The target is the ribonuclease P protein component from Actinomycetota.

Target sequence: MLTASNRLRSSAEFTATTRNGFRVAKTHLVAHFHLPSGASGPAKVGFTVSSAVGGSVVRHRVTRQLRAGCQGLVADLPAGSRLVVRALPAAAQASTSDLQDELRAVVCAVIAKSTAQ

Starting nanobody sequence: ELQLVESGGGLVQAGGSLTVSCAASGFAFSSYLMGWSRQAPGKERELVAGIFIRGSTWYADTVKGRFTISRDNAKNTLYLQMNSLKPEDTAMYYCARWANSRDDDRSAYVYWGQGTQVTVSG

Predicted structure:
């Protein structure tokens, strides 16, 4: 389970990450990654699963799948970094392994992309 | 000092197999996302495989099912087993280390080795 110290909670942090971060789009999700200047502490991950994905049961399932996938990856993220993962409507039909593959691809891509500036 | 030294490249016929290795030193090897990238002449470098701190793996679609990344934390060595090789796999193969929460310097987020040449003929 993703611990509280690794959860992005503030709407200001979500907005800052989405506005300032590197964007990576996949079939079932879009991710934004931001490493704010001077930031420290554990990496934080936040999720956006809107009604475009489906009803309450579907949104809850997709949120659980994304949180579980990120729990295994958070240690690989730089200290102070912020990752926002937004589910696309196609996520409603995605398998757990599809979402996990895409999350792994995102982590490799956003870290490499942020250092390559 | 951080070093990544690739070896094991060479000439191999299409359909063949080859393993390349990366000897790592100067950092806590088991604490980092490690990977392989490749660059063919005239093309941009591409990431082909990664292995995460907790041991899960990722592969680019072009190599999935044919390549296997692994690490031996006791020997500080990263491996890429390449099977069913195609001429399109011809490239310089680079070992890579990603920065993570252990790096407070941030002077470089991805470190590369010198590379080892893999050439697939036929």
């Amino acid at each position: 389970m993703l611990t509280a110290s690794n959860r992005l909670r503030s709407s200001a942090e979500f907005t800052a990450t989405t506005r300032n971060g590197f964007r990576v789009a996949k079939t079932h999700l879009v991710a934004h990654f931001h490493l704010p200047s001077g930031a420290s502490g554990p990496a934080k991950v936040g999720f956006t699963v809107s009604s475009a994905v489906g009803g309450s049961v579907v949104r809850h399932r997709v949120t659980r799948q994304l949180r579980a996938g990120c729990q295994g990856l958070v240690a690989d993220l730089p200290a102070g970094s912020r990752l926002v993962v937004r589910a696309l409507p196609a996520a409603a039909q995605a398998s757990t392994s599809d979402l996990q593959d895409e999350l792994r691809a995102v982590v490799c891509a956003v870290i490499a992309k942020s250092t390559a500036q | 000092e951080l070093q990544l030294v690739e070896s094991g490249g060479g000439l191999v016929q299409a359909g063949g197999s080859l393993t390349v290795s990366c000897a790592a030193s100067g950092f806590a090897f088991s604490s980092y996302l490690m990977g392989w990238s490749r660059q063919a002449p005239g093309k941009e470098r591409e990431l082909v495989a990664g292995i995460f701190i907790r041991g899960s793996t990722w592969y680019a679609d072009t190599v999935k099912g044919r390549f296997t990344i692994s690490r031996d934390n006791a020997k500080n060595t990263l491996y890429l087993q390449m099977n069913s090789l195609k001429p399109e796999d011809t490239a310089m193969y680079y070992c890579a280390r990603w920065a993570n929460s252990r790096d407070d310097d941030r002077s470089a987020y991805v470190y590369w080795g010198q590379g080892t040449q893999v050439t697939v003929s036929g």

All structures and binding outcomes here are computed predictions, not measurements.

## Mutant 1: F to W at position 52

In the binder's CDR2 loop, F52 rests against the target's helical residues L73, D76, R104, V107 and C108. Which way does binding move with W here?

Result: Predicted binding deteriorates sharply, and the starting design stays. The mutant cannot be placed reliably on the target, so there are no contacts to explain why W fails in this setting.

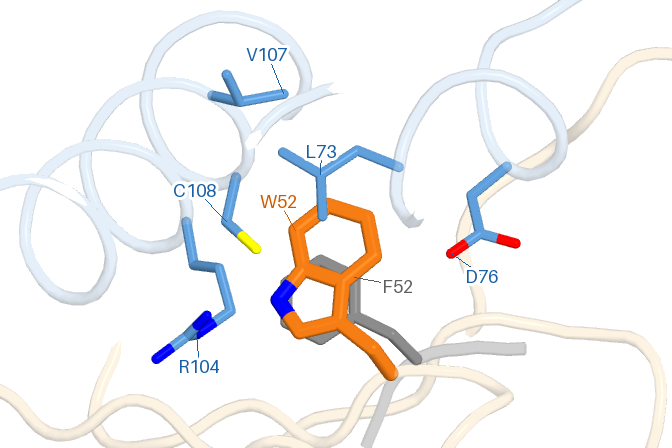
F to W at position 52, with the old side chain gray, the new one orange, and target residues L73, D76, R104, V107 and C108 blue. Throughout, dashed lines are the polar contacts of just the one model drawn; the discussion ignores those that don't recur across predictions.

## Mutant 2: W to E at position 58

W58, also in CDR2, lies against the target's R104 and A105. Does a mutant with E here lose affinity?

Result: Yes, predicted affinity is lost, and the change is dropped. E58 forms a salt bridge with target R104 and touches C108. However, binder T57 loses its backbone hydrogen bond to R104, and binder K64 its salt bridge to target D101. These losses may outweigh the new charge pair.

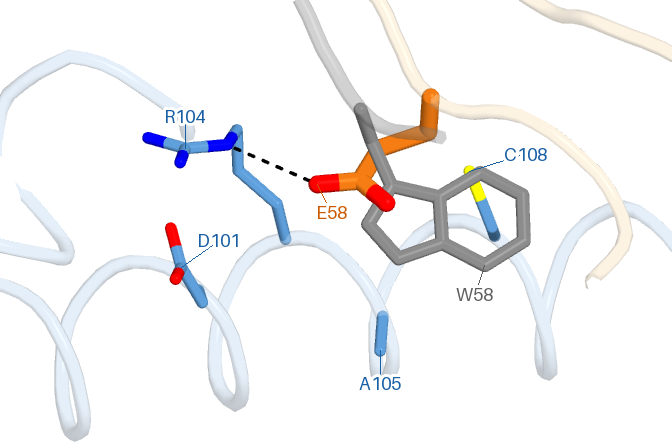
W to E at position 58, beside target D101, R104, A105 and C108.

## Mutant 3: I to S at position 53

I53 in CDR2 touches the target's A75 and D76, and its backbone hydrogen-bonds to D76. Does changing it to S weaken the interaction?

Result: No, the modelled interaction tightens, making this the best design so far. S53 keeps the backbone bond and adds a side-chain hydrogen bond to D76, while the backbone of binder L33 also bonds to D76. A small hydroxyl group probably suits this carboxylate better than a branched hydrocarbon does.

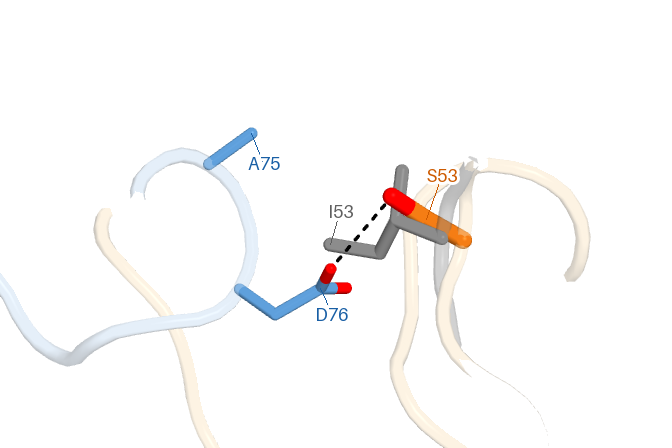
I to S at position 53, beside target A75 and D76.

## Mutant 4: W to E at position 58

With S53 in the binder, W58 still lies against the target's R104 and A105. Does the E mutant now bind more tightly than the best design so far?

Result: No, it is predicted to bind far less tightly, so W58 stays. E58 touches target R104, A105 and C108 without a salt bridge, and binder W98 loses its hydrogen bond and packing with C108. A charge at the interface without a partner is a plausible cost.

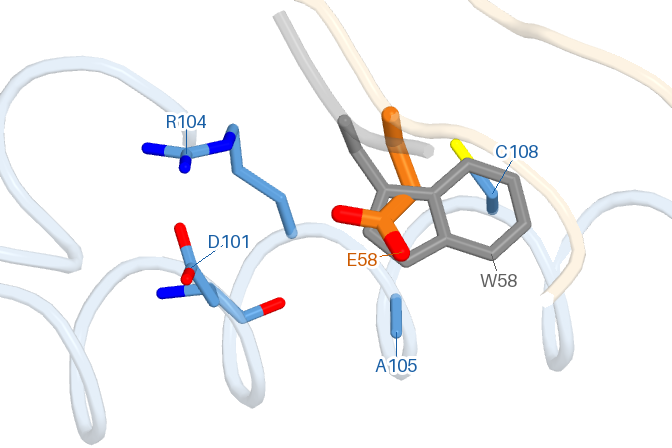
W to E at position 58, near target D101, R104, A105 and C108.

## Mutant 5: S to N at position 56

S56 in CDR2 touches the target's R104. If the binder carried N here, would its binding get stronger?

Result: No, computed binding stays about the same, and S56 is retained. N56 also touches R104, and binder V110 picks up contact with target T115. Either small polar side chain seems able to do this job.

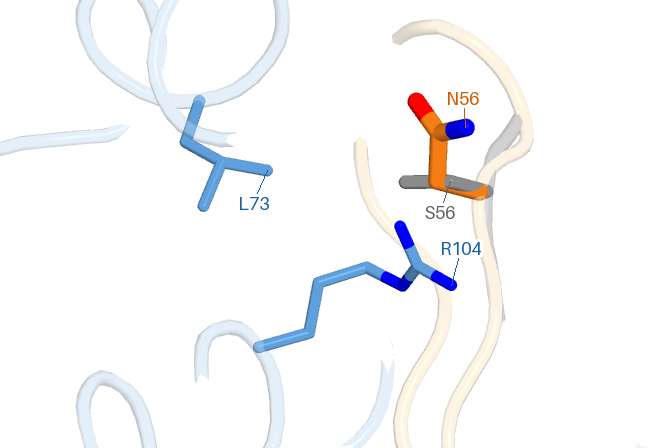
S to N at position 56, with target L73 and R104.

## Mutant 6: F to N at position 52

The binder's F52 now contacts target L73, D76, R104 and C108. In which direction does binding shift when its ring gives way to N?

Result: Predicted binding deteriorates greatly, and F52 stays. No dependable model of the complex emerges. A short polar amide probably cannot replace the broad nonpolar surface that the ring offers L73 and C108.

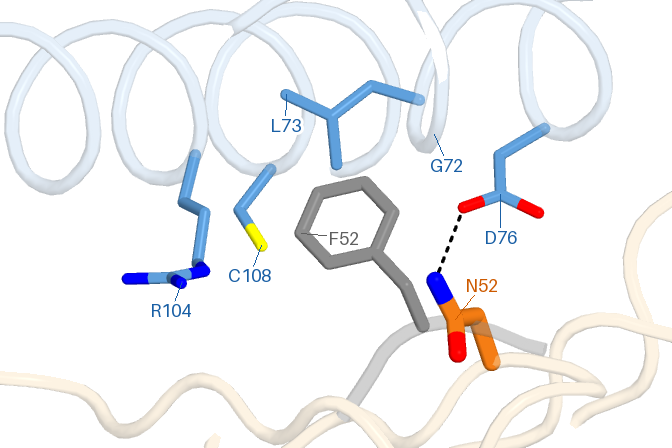
F to N at position 52, among target G72, L73, D76, R104 and C108.

## Mutant 7: S to I at position 101

In the binder's CDR3 loop, S101 touches A79 in a target loop. Does a mutant with I here lose affinity?

Result: No, predicted affinity is preserved, but without a gain the change is not kept. I101 still touches A79 and makes a backbone-to-backbone hydrogen bond with target L77. Such a bond needs no particular side chain, and the added hydrocarbon apparently finds little to do.

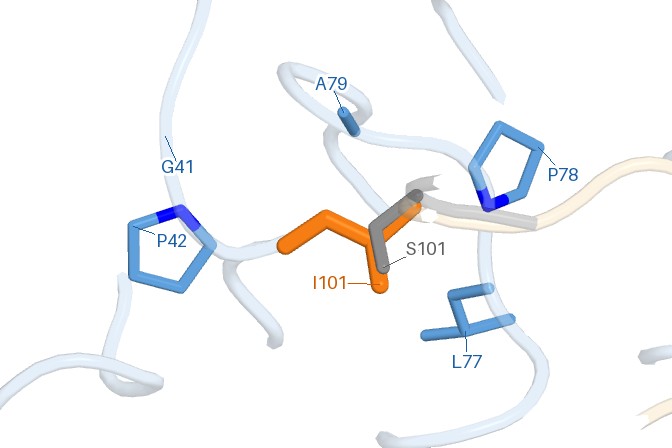
S to I at position 101, near target L77, P78 and A79.

## Mutant 8: S to R at position 53

The binder's S53 hydrogen-bonds to target D76 through both backbone and side chain. Does changing it to positively charged R weaken the interaction?

Result: Yes, it weakens the modelled interaction, so S53 stays. R53 leans on target A75 and D76, but the hydrogen bonds disappear and no salt bridge replaces them. Opposite charge alone seems insufficient when the side chain is poorly positioned to pair.

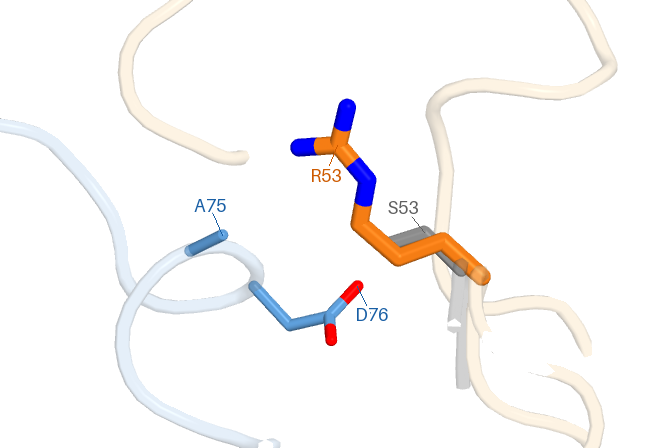
S to R at position 53, next to target A75 and D76.

## Mutant 9: F to W at position 52

The binder's F52, with S53 as its neighbour, touches target L73, D76, R104 and C108. Does the W mutant bind more tightly than the best design so far?

Result: Yes, it is predicted to bind more tightly, and W52 is carried forward. It keeps those contacts, reaches target L77 and V107, and hydrogen-bonds to the backbone of R104. The larger ring likely fills the site more fully. The same change fails beside I53, so the smaller S53 may give the loop the room or geometry to seat it.

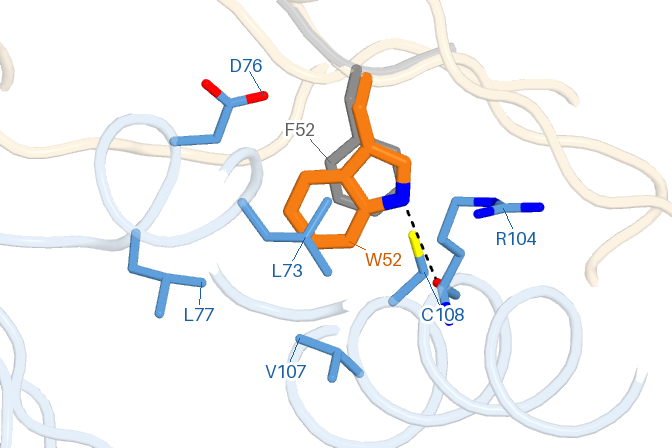
F to W at position 52, among target L73, D76, L77, R104, V107 and C108.

## Mutant 10: W to M at position 52

The binder's W52 spans target L73, D76, L77, R104, V107 and C108, and bonds to the R104 backbone. If the binder carried flexible M instead, would binding get stronger?

Result: No, it is expected to weaken greatly instead, and W52 stays. M52 reaches only L73, D76 and C108, and the binder's framework residue L47 loses target C108 and A109. Being hydrophobic is apparently not enough without the ring's breadth.

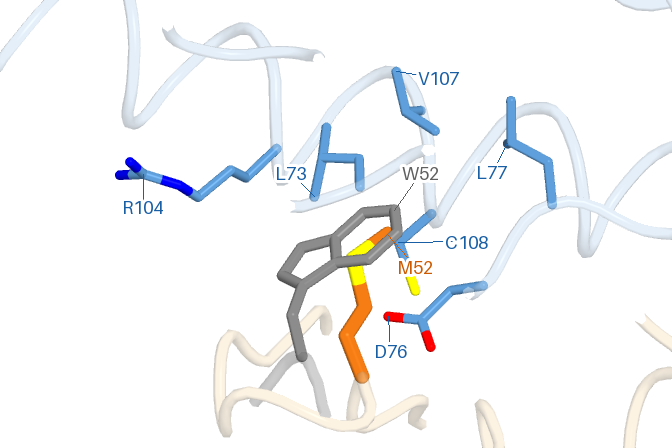
W to M at position 52, with target L73, D76, L77, R104, V107 and C108.

## Mutant 11: S to K at position 53

Next to W52, the binder's S53 still hydrogen-bonds to target D76. Which way does binding go with K in its place?

Result: Computed binding deteriorates sharply, so S53 remains. K53 touches D76 without a hydrogen bond or salt bridge, and binder W52 loses target L77. As with R, a long positive side chain seems a poor substitute for a short, well-placed hydroxyl.

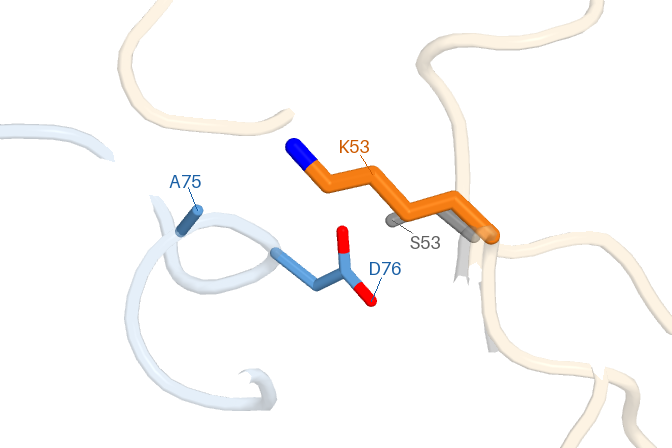
S to K at position 53, beside target A75 and D76.

## Mutant 12: R to I at position 106

R106 in CDR3 touches the target's L35 and hydrogen-bonds to the backbones of its A39 and A79. Does a mutant with I here lose affinity?

Result: No, predicted affinity is preserved, though the change is not adopted. I106 only grazes target L35, P78 and A116, while binder Y109 gains contact with target I111 and A116. Either the bonds to these loops contribute little, or the new packing makes up for them.

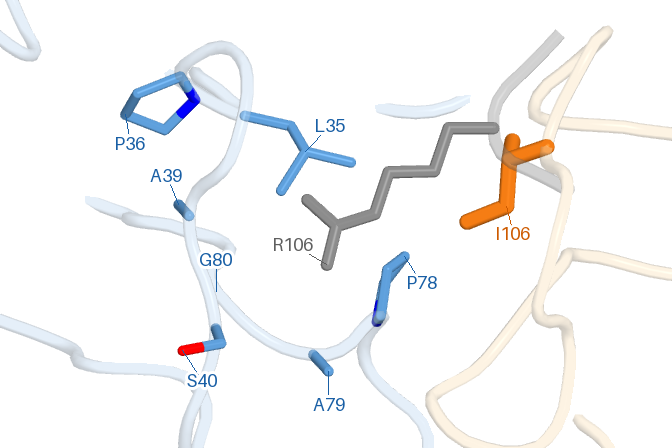
R to I at position 106, near target L35, A39, P78 and A79.

## Mutant 13: W to E at position 58

In a binder carrying both W52 and S53, W58 touches target R104, A105 and C108. Does changing it to E weaken the interaction?

Result: No, the modelled interaction tightens, and this becomes the best design so far. E58 keeps those contacts and forms a salt bridge with R104. Binder L47 and W98 reach target A112, and W98 hydrogen-bonds to target T115.

The salt bridge cannot be the whole explanation, since mutant 2 has it too. Only W52 separates this design from mutant 4, so that ring may position the binder to benefit from E58.

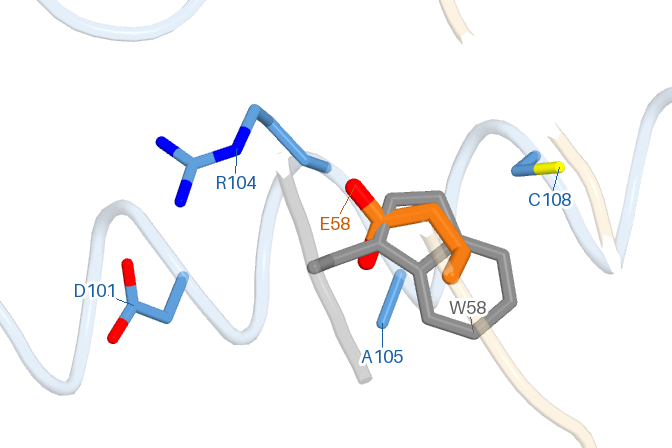
W to E at position 58, with target D101, R104, A105 and C108.

## Mutant 14: W to Y at position 52

The binder's W52 now contacts target L73, D76, R104, V107 and C108. Does a mutant with Y, another aromatic residue, bind more tightly than the best design so far?

Result: No, it is predicted to bind far less tightly, and W52 stays. Its placement on the target is uncertain, so any reason is tentative: Y has a different outline and may point its hydroxyl at nonpolar surface.

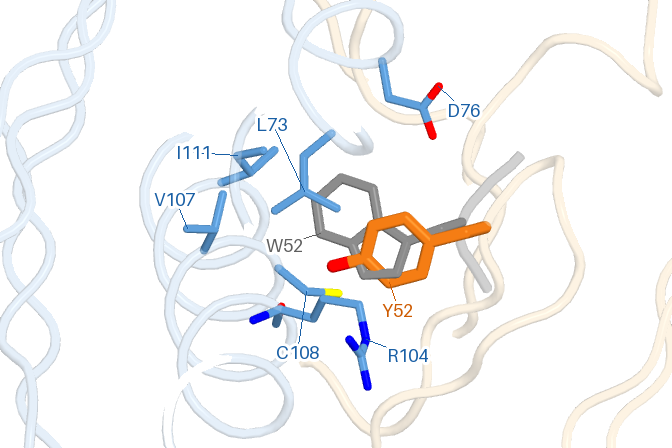
W to Y at position 52, laid onto the earlier design's pose, with target L73, D76, R104, V107, C108 and I111.

## Mutant 15: L to I at position 33

L33 in CDR1 sits against the target's D76 and I111. If the binder carried its isomer I, would binding get stronger?

Result: No, predicted binding weakens greatly instead, and L33 is kept. No trustworthy bound arrangement is found. Because I branches closer to the backbone, it may fit poorly here or disturb the loop, despite having the same size.

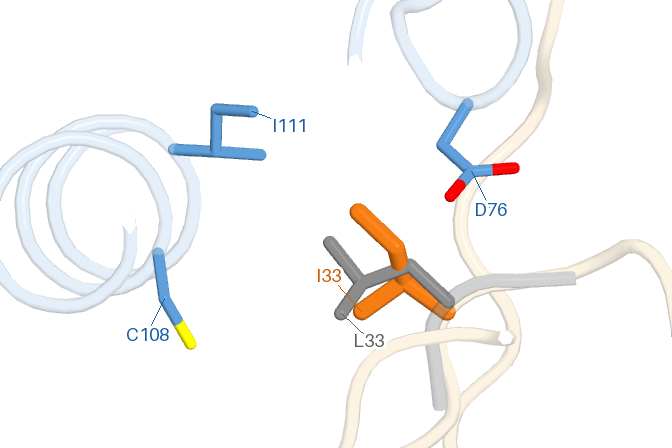
L to I at position 33, near target D76, C108 and I111.

## Mutant 16: E to L at position 58

The binder's E58 touches target R104, A105 and C108 and pairs with the charge of R104. In which direction does binding move with uncharged L?

Result: Computed binding deteriorates steeply, so E58 stays. The complex cannot be modelled with confidence. L offers neither the charge of E nor the flat face of W, which may leave it a poor partner for R104.

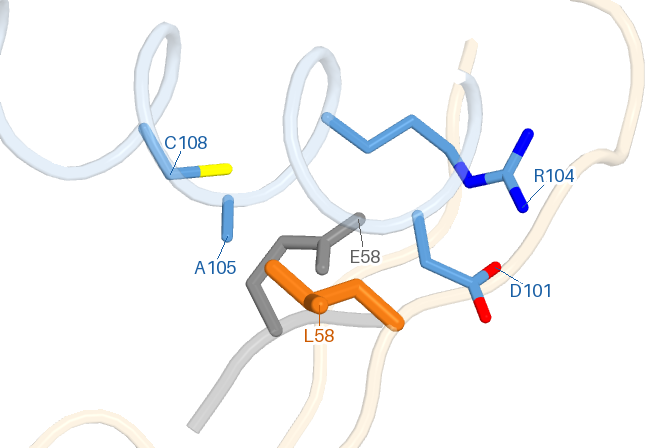
E to L at position 58, beside target D101, R104, A105 and C108.

## Mutant 17: D to Q at position 105

D105 in CDR3 touches S40 in a target loop. Does a mutant with Q here lose affinity?

Result: No, predicted affinity holds about level, and D105 is retained. Q105 still touches S40 and adds a hydrogen bond to the backbone of target A39. That bond may earn little because water can satisfy the same groups.

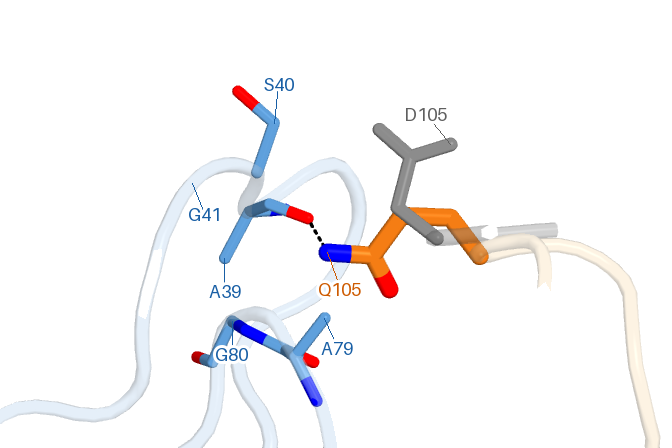
D to Q at position 105, near target A39, S40 and A79.

## Mutant 18: R to Q at position 102

R102 in CDR3 hydrogen-bonds to the backbone of the target's A75. Does changing it to Q weaken the interaction?

Result: No, the modelled interaction is essentially unaffected, and the change is set aside. Q102 makes no lasting contact, but the backbones of binder N100 and S101 bond to those of target A79 and A75, respectively. The loop appears able to adjust and compensate.

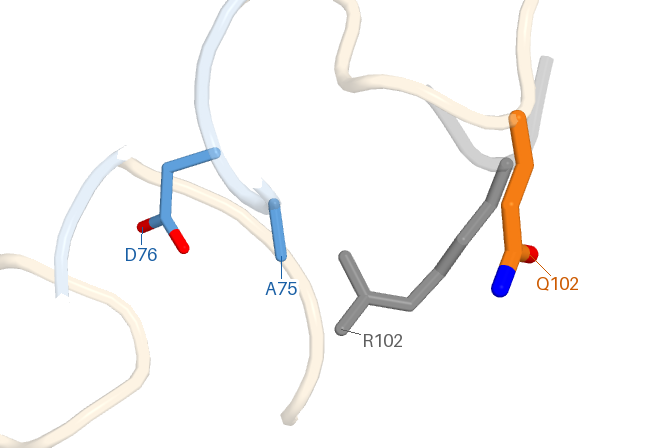
R to Q at position 102, with target A75 and D76.

## Mutant 19: Y to H at position 109

Y109 in CDR3 contacts the target's F33, L35, P78 and T115 and hydrogen-bonds to its S114. Does the H mutant bind more tightly than the best design so far?

Result: No, it is predicted to bind about as tightly, and Y109 stays. H109 touches only L35. The contacts do not explain why so much can be given up at so little cost.

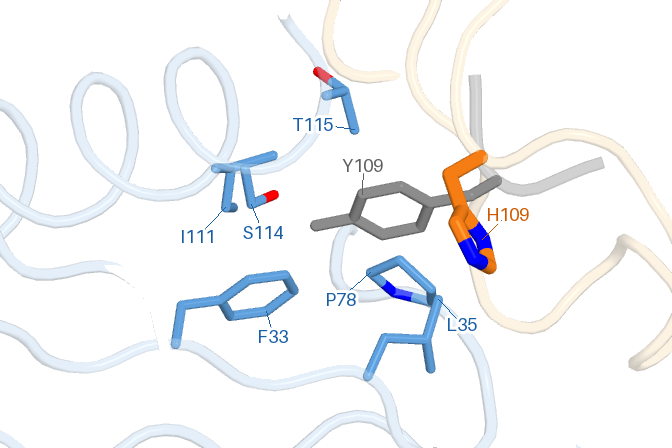
Y to H at position 109, among target F33, L35, P78, S114 and T115.

## What the predictions favor

The best design overall is mutant 13, which combines F to W at position 52, I to S at position 53 and W to E at position 58. Its predicted binding is far better than the starting design's, and its interface is modelled with confidence.

Final sequence: ELQLVESGGGLVQAGGSLTVSCAASGFAFSSYLMGWSRQAPGKERELVAGIWSRGSTEYADTVKGRFTISRDNAKNTLYLQMNSLKPEDTAMYYCARWANSRDDDRSAYVYWGQGTQVTVSG

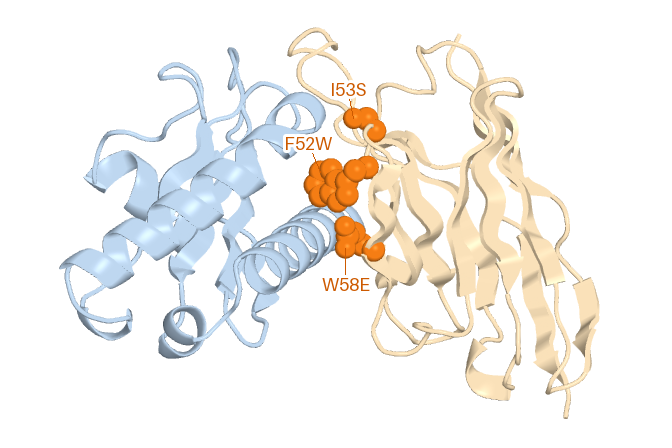
The whole final complex, with the target pale blue, the binder pale orange and the side chains that differ from the start as orange spheres.

The predictions favor a CDR2 closely fitted to the target's helices. Binder position 52 wants the broad ring of W against target L73, V107 and C108. Position 53 wants a small hydrogen-bonding residue, S, for target D76, and position 58 wants acidic E for target R104. These preferences depend on one another: W52 helps once S53 is present, and E58 once both are. In CDR1, L33 is best kept against target D76 and I111.

Binder positions 56, 101, 102, 105, 106 and 109 tolerate the changes tried but gain nothing from them. The choices to avoid are N, M or Y at position 52, long positive side chains at 53, L at 58 and I at 33.